# Tuning an antibody against a Lachnospiraceae nucleotidyltransferase domain

The target is a nucleotidyltransferase domain-containing protein from Lachnospiraceae.

Target sequence: MTSDEYFDAVKALLKQYDVKRAVLFGSRAKGTATPHSDFDIAVSGVEDIDGLRDAIYDIPSLFSTDIVDLDRPLSQNLREDIEQYGIQI

Starting antibody Fv, numbered sequentially along its heavy (H:) and light (L:) chains: VH: EVQLVESGGGVVQPGGSLRLSCAASGFNFEYFPMSWIRQAPGKGLEWVSGINHDGTTTYYRDSVKGRFTISRDNSRKTLYLQMNSLRAEDTAVYYCARGKRRRGIGSALDYWGQGTTVTVSS VL: DIVMTQTPLSLPVTPGEPASISCRSNQDLLNEDGNYLLEWYLQKPGQSPRLLIYKADWLASGVPDRFSGSGAGTDFTLRISRVEAEDVGVYYCMQSLELPLTFGQGTKVDIK

A model of the two together, with the target as the first chain:
């Protein structure tokens, strides 16, 4: 599974879980990612965020995605990274 | 739900051998690295060994290298630790744990089993 | 090997009050993605360790947001904004930048 195919699968799950806002951030948004870098995604308006995380973990791939909940308090570093480099998806 | 269940602990004499097993369920085991961590009575946590998702790469802390062998059987969703030439200082509770980052061996350990006790005593 | 040093080793707390634990490494924990590979775990009495924080300040799934992580480079802090009775146990930091993975000595948090 390529990184593009994996990311498309993640985006399909975001739609399935009716995510209201999703932002790609971290190294893939900054353009500093390696071919194997994680996907860092911030989300808001998600009723079942734990279900979303579980579904992403079930994707049969070596790529990993970390989900940040924008509806909960964020560290300053995470907030700044999302604000400065985030790409709405 | 993710579950990890260790077994195979027991009491053994110095120089003896034990084989620990860790049965995994509730996730795609074959896509995750796994680790063994131990905790001697009244002491802190100590990482022992790790194995990548398909078993092609392993790593051992120096004090167990050559004596312990980590392996996995992805078709059985089971992690193993073969422990040979056991010493008193190997006495500990042994935990298996799942690595959060799928590639490589080293990452945060997001799920842990309940542990199995190994006692090396004469 | 990367050495992890925790302070304090024992931390008596009063419920409702904030608490902080420090962890220091002997080398920078920054990875190529710009993340600090520092984790925090809690081991409650009689239980297995549980992941609280990863990447220095990312809250693990299901962990209450009274827990937070901070720090950079070689100096990291776990903070509990309002300690609850169920927060007692031993807290460990761990680095995941290099093998072997290495833990701090642990900080025993207990009610005064």
């Amino acid at each position: 599974m390529t990184s593009d195919e994996y990311f498309d699968a993640v985006k399909a799950l975001l739609k399935q879980y009716d995510v209201k806002r999703a932002v790609l951030f971290g190294s893939r948004a900054k353009g500093t990612a390696t071919p194997h870098s994680d996907f860092d995604i911030a989300v808001s308006g998600v009723e079942d965020i734990d279900g979303l995380r579980d579904a992403i973990y079930d994707i049969p791939s070596l790529f990993s995605t970390d989900i940040v909940d924008l509806d909960r308090p964020l560290s300053q570093n995470l907030r700044e990274d999302i604000e400065q480099y985030g790409i709405q998806i | 739900e993710v579950q990890l269940v260790e077994s195979g602990g027991g009491v053994v004499q110095p120089g003896g051998s034990l084989r620990l097993s860790c049965a995994a369920s509730g996730f795609n085991f074959e896509y995750f690295p796994m680790s063994w961590i131990r905790q001697a009575p009244g002491k802190g946590l100590e990482w022992v060994s790790g194995i990548n998702h398909d078993g092609t790469t392993t790593y051992y802390r120096d004090s167990v290298k050559g004596r312990f062998t980590i392996s996995r059987d992805n078709s059985r969703k089971t992690l193993y630790l073969q422990m040979n030439s056991l010493r008193a200082e190997d006495t500990a509770v042994y935990y298996c744990a799942r690595g959060k980052r799928r590639r490589g061996i080293g990452s945060a350990l997001d799920y842990w089993g309940q542990g199995t006790t190994v006692t090396v005593s004469s | 090997d990367i050495v992890m040093t925790q302070t304090p080793l024992s931390l008596p707390v009063t419920p409702g009050e904030p608490a902080s634990i420090s962890c220091r490494s002997n080398q920078d924990l920054l990875n190529e993605d710009g993340n600090y590979l520092l984790e925090w775990y809690l081991q409650k009495p009689g239980q297995s360790p549980r992941l609280l924080i990863y990447k220095a300040d990312w809250l693990a799934s299901g962990v209450p947001d009274r827990f937070s992580g901070s720090g950079a480079g070689t100096d990291f802090t776990l903070r509990i904004s309002r300690v609850e009775a169920e927060d007692v146990g031993v807290y460990y930091c761990m680095q995941s930048l290099e093998l072997p993975l290495t833990f701090g000595q642990g900080t025993k948090v207990d009610i005064k």

Every structure and outcome here is a computer prediction, and none comes from a lab measurement.

Mutant 1. The starting design is the first baseline, and the substitutions are H:Tyr31 to Asn, H:Phe32 to Leu and H:Arg101 to Leu. The tyrosine rests on Pro60 and Ser61 (unprefixed residues are always the target's), the phenylalanine lies against Tyr57, and the arginine forms a salt bridge with Asp38. The mutant is predicted to bind far worse. H:Leu32 still meets Tyr57, but the other new side chains only graze the target, and H:Arg103 loses its hydrogen bond to His36. Lost ring packing and lost charge pairing may both contribute.

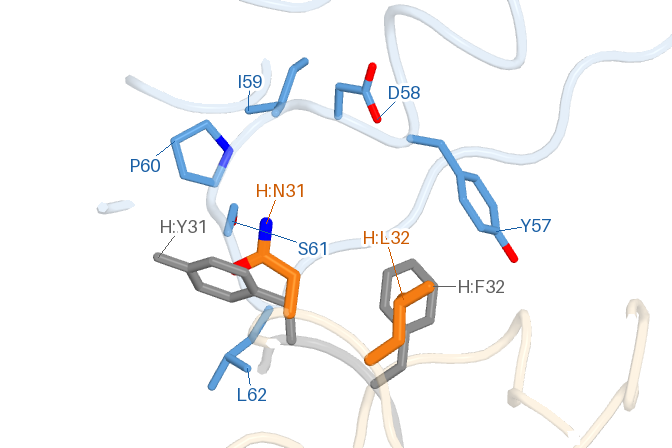
H:Tyr31 to Asn and H:Phe32 to Leu beside Tyr57, Pro60 and Ser61, with old side chains gray, new ones orange and target residues blue. Here and below, any dashes link polar atoms that lie close in one sampled model; the discussion ignores those that don't recur across predictions.

Mutant 2. Next come H:Arg101 to Trp, H:Asp110 to Val and L:Tyr54 to Lys. The arginine pairs with Asp38, the aspartate brushes Tyr57, and the framework tyrosine hydrogen-bonds to Asp66. This is a far poorer predicted binder. It has no reliable placement on the target, so contacts cannot show which substitution is responsible.

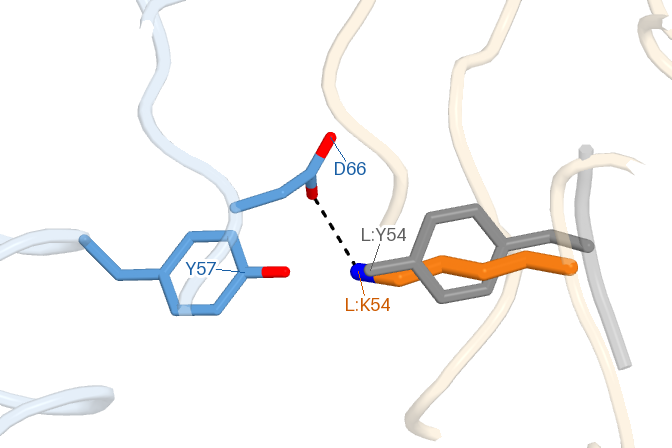
L:Tyr54 to Lys, with target Tyr57 and Asp66.

Mutant 3. This one combines H:Asn28 to Lys, H:Asp110 to Gln and L:Asp57 to Asn. In the baseline, H:Asn28 bonds to the backbone of Asp58, H:Asp110 skims Tyr57, and L:Asp57 bonds to and rests against Ser75. Predicted binding is much weaker. Both hydrogen bonds survive, but elsewhere H:Lys100 loses its bond to Tyr57, L:Ser61 its bond to Asp50, and L:Asp65 its packing against Pro73. Such scattered losses suggest a shift in how the antibody sits.

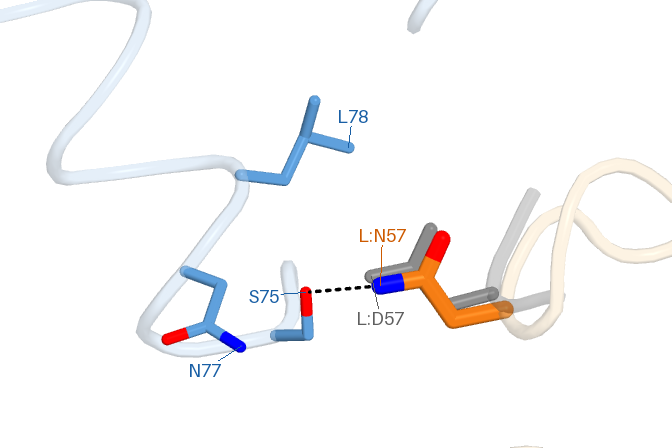
L:Asp57 to Asn, near target Ser75, Asn77 and Leu78.

Mutant 4. The substitutions are H:Arg103 to Ser, H:Asp110 to Ser and L:Asp33 to Phe. H:Arg103 contacts His36 and Leu62, H:Asp110 lies at the edge of Tyr57, and L:Asp33, in CDR-L1, hydrogen-bonds to Ser27 and Ser37. The mutant is predicted to bind far more weakly, and its position on the target is uncertain. One plausible cause is that a phenyl ring cannot replace a carboxylate as the serines' bonding partner.

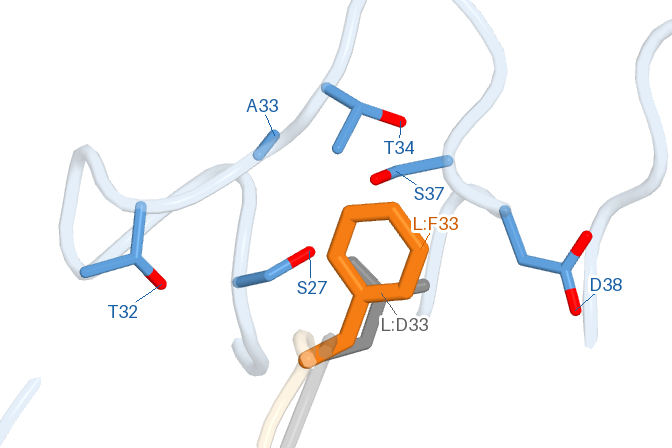
L:Asp33 to Phe, overlaid on the baseline pose beside target Ser27, Thr34 and Ser37.

Mutant 5. A single substitution, L:Tyr54 to Ile, replaces the ring that leans on Asp66 and hydrogen-bonds to it. Predicted binding is about the same, and the baseline stays. Isoleucine hardly reaches Asp66, so the tyrosine's bond appears dispensable, perhaps because H:Lys100 and L:Lys55 already pair with that acid.

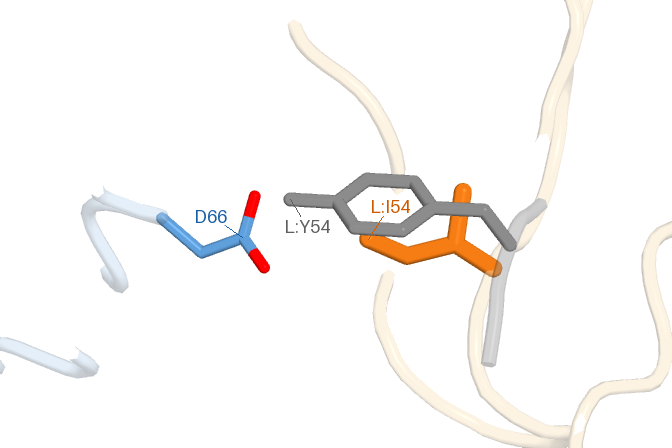
L:Tyr54 to Ile, next to target Asp66.

Mutant 6. Here the changes are H:His53 to Asn, H:Arg98 to Phe and L:Asp33 to Ser. The histidine sits against Leu62, the arginine against Tyr57, and the aspartate bonds to Ser27 and Ser37. The result is a much poorer predicted binder with no dependable pose. Serine may be too short to stand in for the aspartate, although either heavy-chain substitution could matter as much.

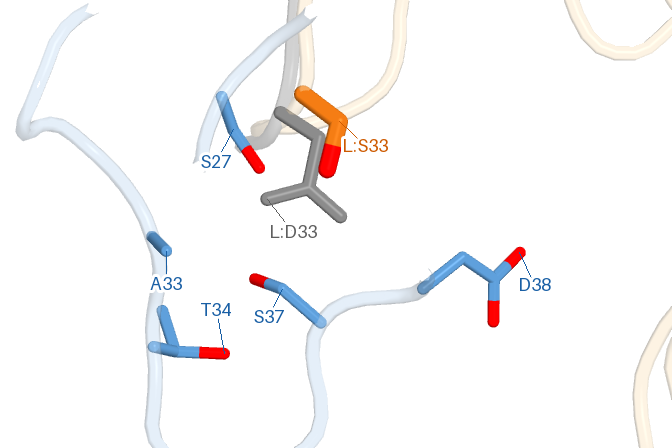
L:Asp33 to Ser, with target Ser27, Ser37 and Asp38.

Mutant 7. This mutant carries H:Tyr31 to Met, H:Arg102 to Leu and L:Asp57 to Ile. H:Arg102, in CDR-H3, hydrogen-bonds to the backbone of Tyr57, Ile59 and Ser61 and lies along Leu62. The tyrosine covers Pro60 and Ser61, and the aspartate bonds to Ser75. The combination is predicted to bind far worse, and no clear complex emerges. Putting nonpolar side chains where hydrogen bonds were made probably contributes.

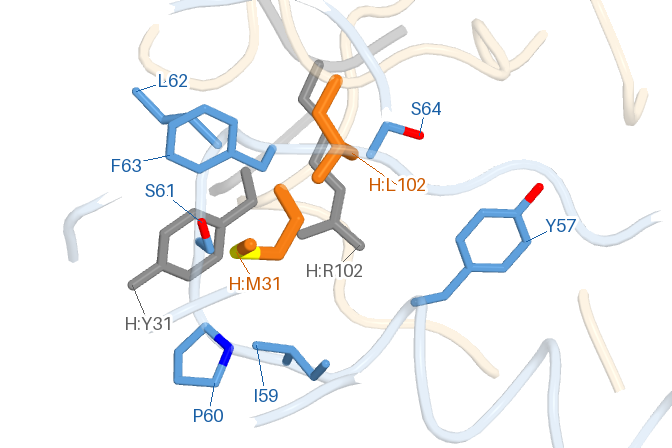
H:Arg102 to Leu and H:Tyr31 to Met, beside target Tyr57, Ile59, Pro60 and Ser61.

Mutant 8. H:Phe32 to Leu, H:Arg103 to Ala and L:Asp57 to Asn arrive together. The old residues touch Tyr57, the His36 and Leu62 pair, and Ser75, respectively. Predicted binding falls steeply. The pose is too uncertain to read, though trimming side chains at separate contact patches may have a cumulative cost.

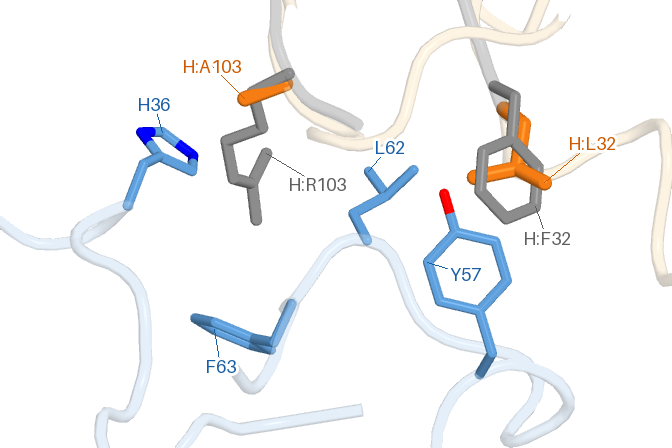
H:Arg103 to Ala and H:Phe32 to Leu, with target His36, Tyr57 and Leu62.

Mutant 9. All the substitutions lie in CDR-H3: H:Lys100 to Pro, H:Arg102 to Leu and H:Arg103 to Leu. The lysine bonds to Tyr57 and pairs with Asp66, H:Arg102 holds the backbone around Ile59, and H:Arg103 bonds to His36. This mutant is predicted to bind much more weakly and finds no convincing placement. Stripping three positive charges from a loop that faces Asp38 and Asp66 is a likely factor.

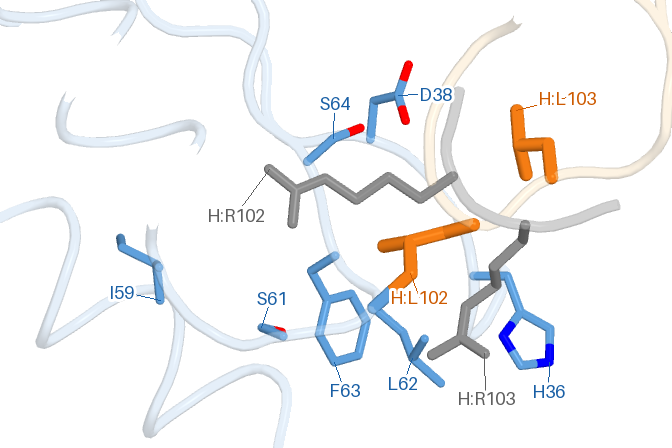
H:Arg102 to Leu and H:Arg103 to Leu, near target His36, Asp38 and Leu62.

Mutant 10. The set is H:Phe32 to Tyr, H:Arg102 to Pro and H:Leu109 to Phe. The phenylalanine meets Tyr57, the arginine bonds to the backbone of Tyr57, Ile59 and Ser61, and the leucine has no consistent contact. The mutant is predicted to bind about as well as the baseline and is not carried forward. H:Pro102 nestles against Leu62 and Ser64, while H:Tyr32 adds a hydrogen bond to the Tyr57 backbone. H:Arg98 also gains a bond to Tyr57 as H:Lys100 loses one. The new contacts may offset the missing arginine.

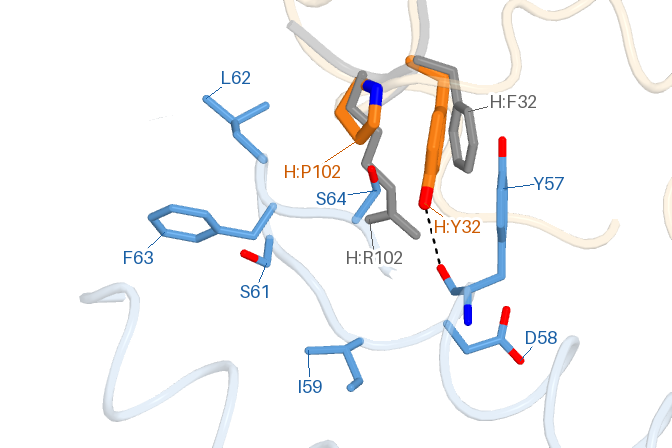
H:Arg102 to Pro and H:Phe32 to Tyr, with target Tyr57, Leu62 and Ser64.

Mutant 11. H:Tyr31 to Ile, H:Arg102 to Asn and L:Asp57 to Met alter the partners of Pro60, the neighbouring target backbone and Ser75, respectively. This is a far poorer predicted binder, without a trustworthy pose. Asparagine is polar but lacks arginine's reach and charge, and the accompanying substitutions may offer nothing to compensate.

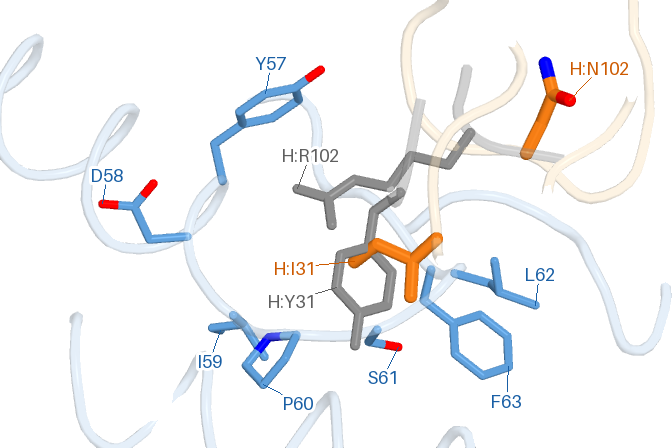
H:Arg102 to Asn and H:Tyr31 to Ile, along the target stretch from Tyr57 to Phe63.

Mutant 12. The substitutions are H:Phe32 to Leu, H:Arg102 to Phe and L:Trp58 to Gln. The heavy-chain residues engage Tyr57 and the loop after it, while the CDR-L2 tryptophan spreads across Phe25, Asp40, Asp66, Val68 and Leu78. The mutant is predicted to bind much worse. H:Leu32 has no lasting contact, H:Phe102 only skims Asp38, and L:Gln58 just reaches Asp66 and Val68. H:Arg103 also comes off Leu62, so both chains seem to loosen at once.

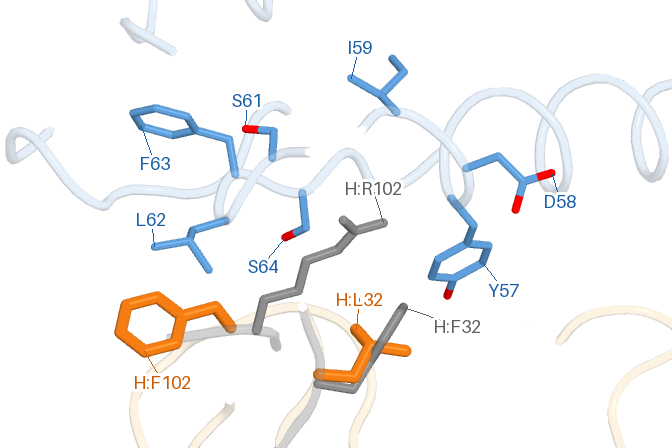
H:Arg102 to Phe and H:Phe32 to Leu, near target Tyr57, Ser61 and Leu62.

Mutant 13. H:Arg103 to Leu, on its own, replaces a side chain that bonds to His36 and lies against both His36 and Leu62. Predicted binding is essentially unchanged, so the baseline stands. Leucine keeps only the packing against His36, which suggests that this arginine's charge and hydrogen bond add little.

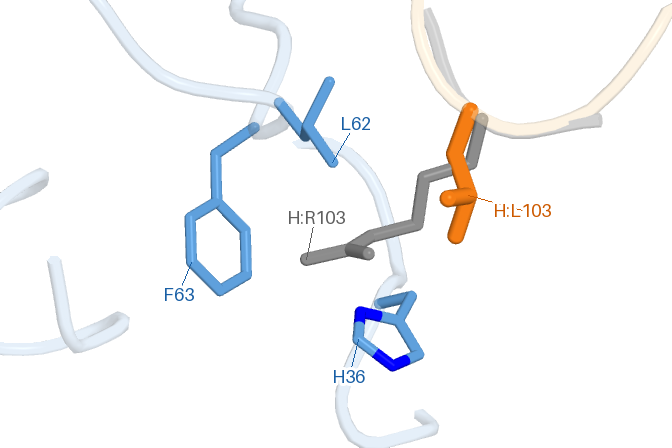
H:Arg103 to Leu, with target His36, Leu62 and Phe63.

Mutant 14. The sole substitution is L:Trp58 to Arg. The tryptophan covers a mixed patch of nonpolar Phe25, Val68 and Leu78 and acidic Asp40 and Asp66. The mutant is predicted to bind more tightly and becomes the baseline. L:Arg58 still lies against Phe25 and Leu78, and it forms salt bridges with both aspartates. Arginine probably suits the patch because its long side chain offers packing surface and ends in the positive charge that tryptophan lacks.

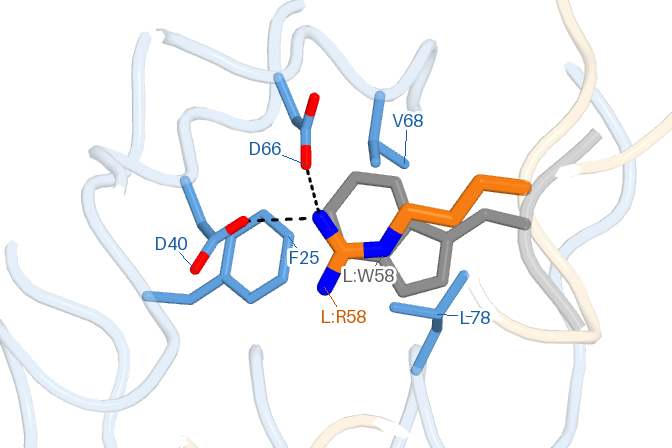
L:Trp58 to Arg, among target Phe25, Asp40, Asp66, Val68 and Leu78.

Mutant 15. Onto that baseline go H:Arg102 to Lys, H:Arg103 to Ser and L:Leu59 to Gln. H:Arg102 bonds to the backbone of Tyr57, Ile59 and Ser61, rests on Tyr57 and Leu62, and bonds to Ser64 through its own backbone. H:Arg103 contacts His36 and Leu62, and L:Leu59 grazes Arg53. This is a better predicted binder, and all three substitutions are kept. Lysine preserves the arginine's contacts, while H:Ser103 gives up His36. L:Gln59 and the backbone of L:Val63 now bond to Arg72, and the H:Lys100 backbone bonds to Tyr57. These added bonds may explain the gain, though no substitution is tested alone.

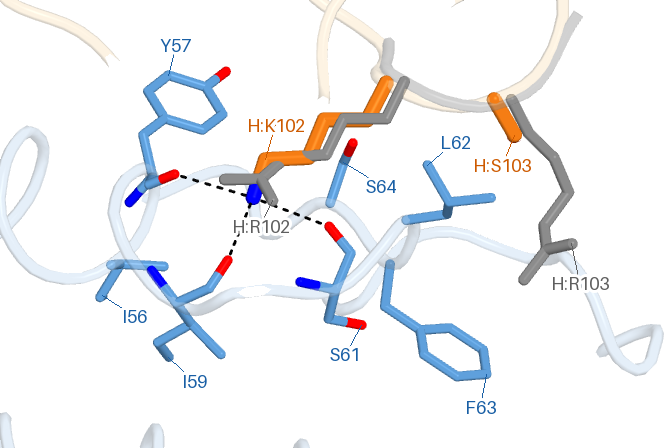
H:Arg102 to Lys and H:Arg103 to Ser, beside target Tyr57, Ile59, Ser61 and Leu62.

Mutant 16. The next set is H:Thr57 to Glu, H:Gly99 to Ala and H:Arg101 to Ser. Only the arginine has steady contacts, pairing with Asp38 and bonding to the His36 backbone. The mutant is predicted to bind better and takes over as the baseline. H:Ser101 hydrogen-bonds to Asp38, and the other two new residues make no regular contact. L:Tyr54 regains a bond to Asp66, while H:Lys100 loses its side-chain bond to Tyr57, L:Asp33 its packing against Ser37, and L:Lys55 a salt bridge to Asp38. These contacts do not explain the improvement, although alanine in place of glycine might stiffen CDR-H3.

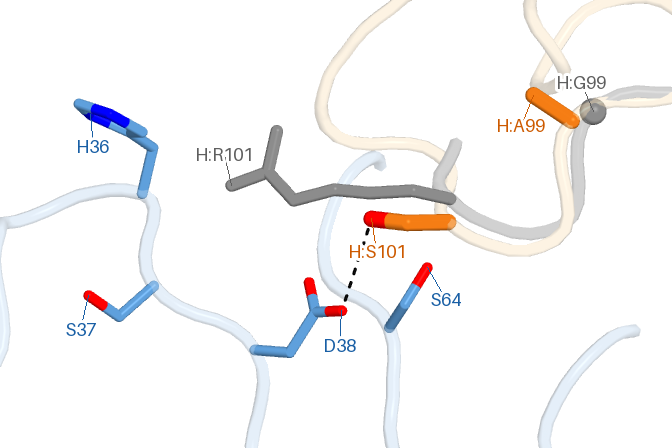
H:Arg101 to Ser and H:Gly99 to Ala, near target His36, Ser37, Asp38 and Ser64.

Mutant 17. H:Tyr31 to Thr and H:Asp110 to Tyr join a reversion, L:Arg58 to Trp. The old tyrosine covers Pro60 and Ser61, the aspartate brushes Tyr57, and the arginine pairs with Asp40 and Asp66. The mutant is predicted to bind more weakly, and the baseline holds. Tryptophan recovers its earlier packing without the salt bridges, and H:Thr31 only skims Ser61 and Leu62. Those losses likely outweigh a new bond from L:Ser61 to Arg53.

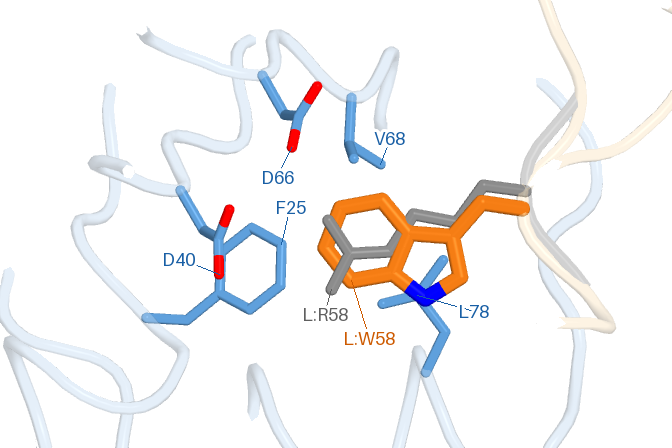
L:Arg58 to Trp, with target Phe25, Asp40, Asp66, Val68 and Leu78.

The best design overall is mutant 16, which is predicted to bind far better than the starting antibody. It carries H:Thr57 to Glu, H:Gly99 to Ala, H:Arg101 to Ser, H:Arg102 to Lys, H:Arg103 to Ser, L:Trp58 to Arg and L:Leu59 to Gln, and its interface is modelled with confidence.

Final sequence: VH: EVQLVESGGGVVQPGGSLRLSCAASGFNFEYFPMSWIRQAPGKGLEWVSGINHDGTETYYRDSVKGRFTISRDNSRKTLYLQMNSLRAEDTAVYYCARAKSKSGIGSALDYWGQGTTVTVSS VL: DIVMTQTPLSLPVTPGEPASISCRSNQDLLNEDGNYLLEWYLQKPGQSPRLLIYKADRQASGVPDRFSGSGAGTDFTLRISRVEAEDVGVYYCMQSLELPLTFGQGTKVDIK

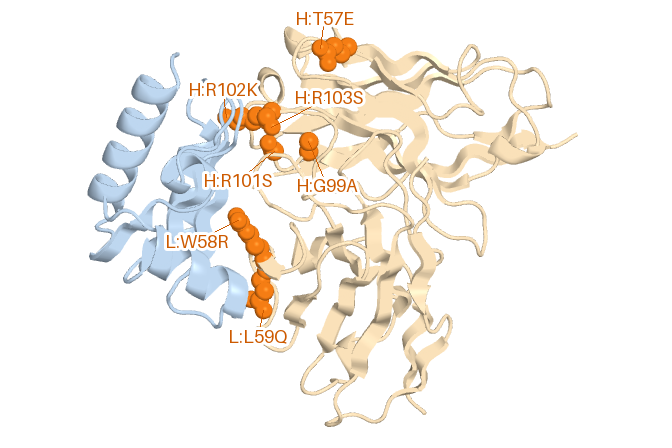
The whole final complex, with the target pale blue, the antibody pale orange and side chains that differ from the start as orange spheres.

What the predictions favor most clearly is positive charge facing target Asp40 and Asp66. L:Lys55 and L:Arg58 pair with both, and H:Lys100 with Asp66. Arginine at L:58, which also lies against Phe25 and Leu78, is the only gain traced to a single substitution. At H:102 they favor a long, positive hydrogen-bond donor, lysine or arginine, for the backbone of Tyr57, Ile59 and Ser61. Proline there breaks even in one combination, while leucine, asparagine and phenylalanine appear only in far poorer predicted binders.

Around those anchors, the favored designs keep aromatic rings at H:31 and H:32 for Pro60 and Tyr57, aspartates at L:33 and L:57 for Ser27, Ser37 and Ser75, and a glutamine at L:59 for Arg72. There is more freedom at H:103 and L:54, and a small polar serine can serve Asp38 from H:101. The predictions argue against nonpolar residues at H:101, losing the CDR-H1 rings, stripping CDR-H3 of several charges in favor of nonpolar residues, or replacing L:Asp33, L:Asp57 or H:Asp110. These cautions all come from combined substitutions, so the share of each position remains uncertain.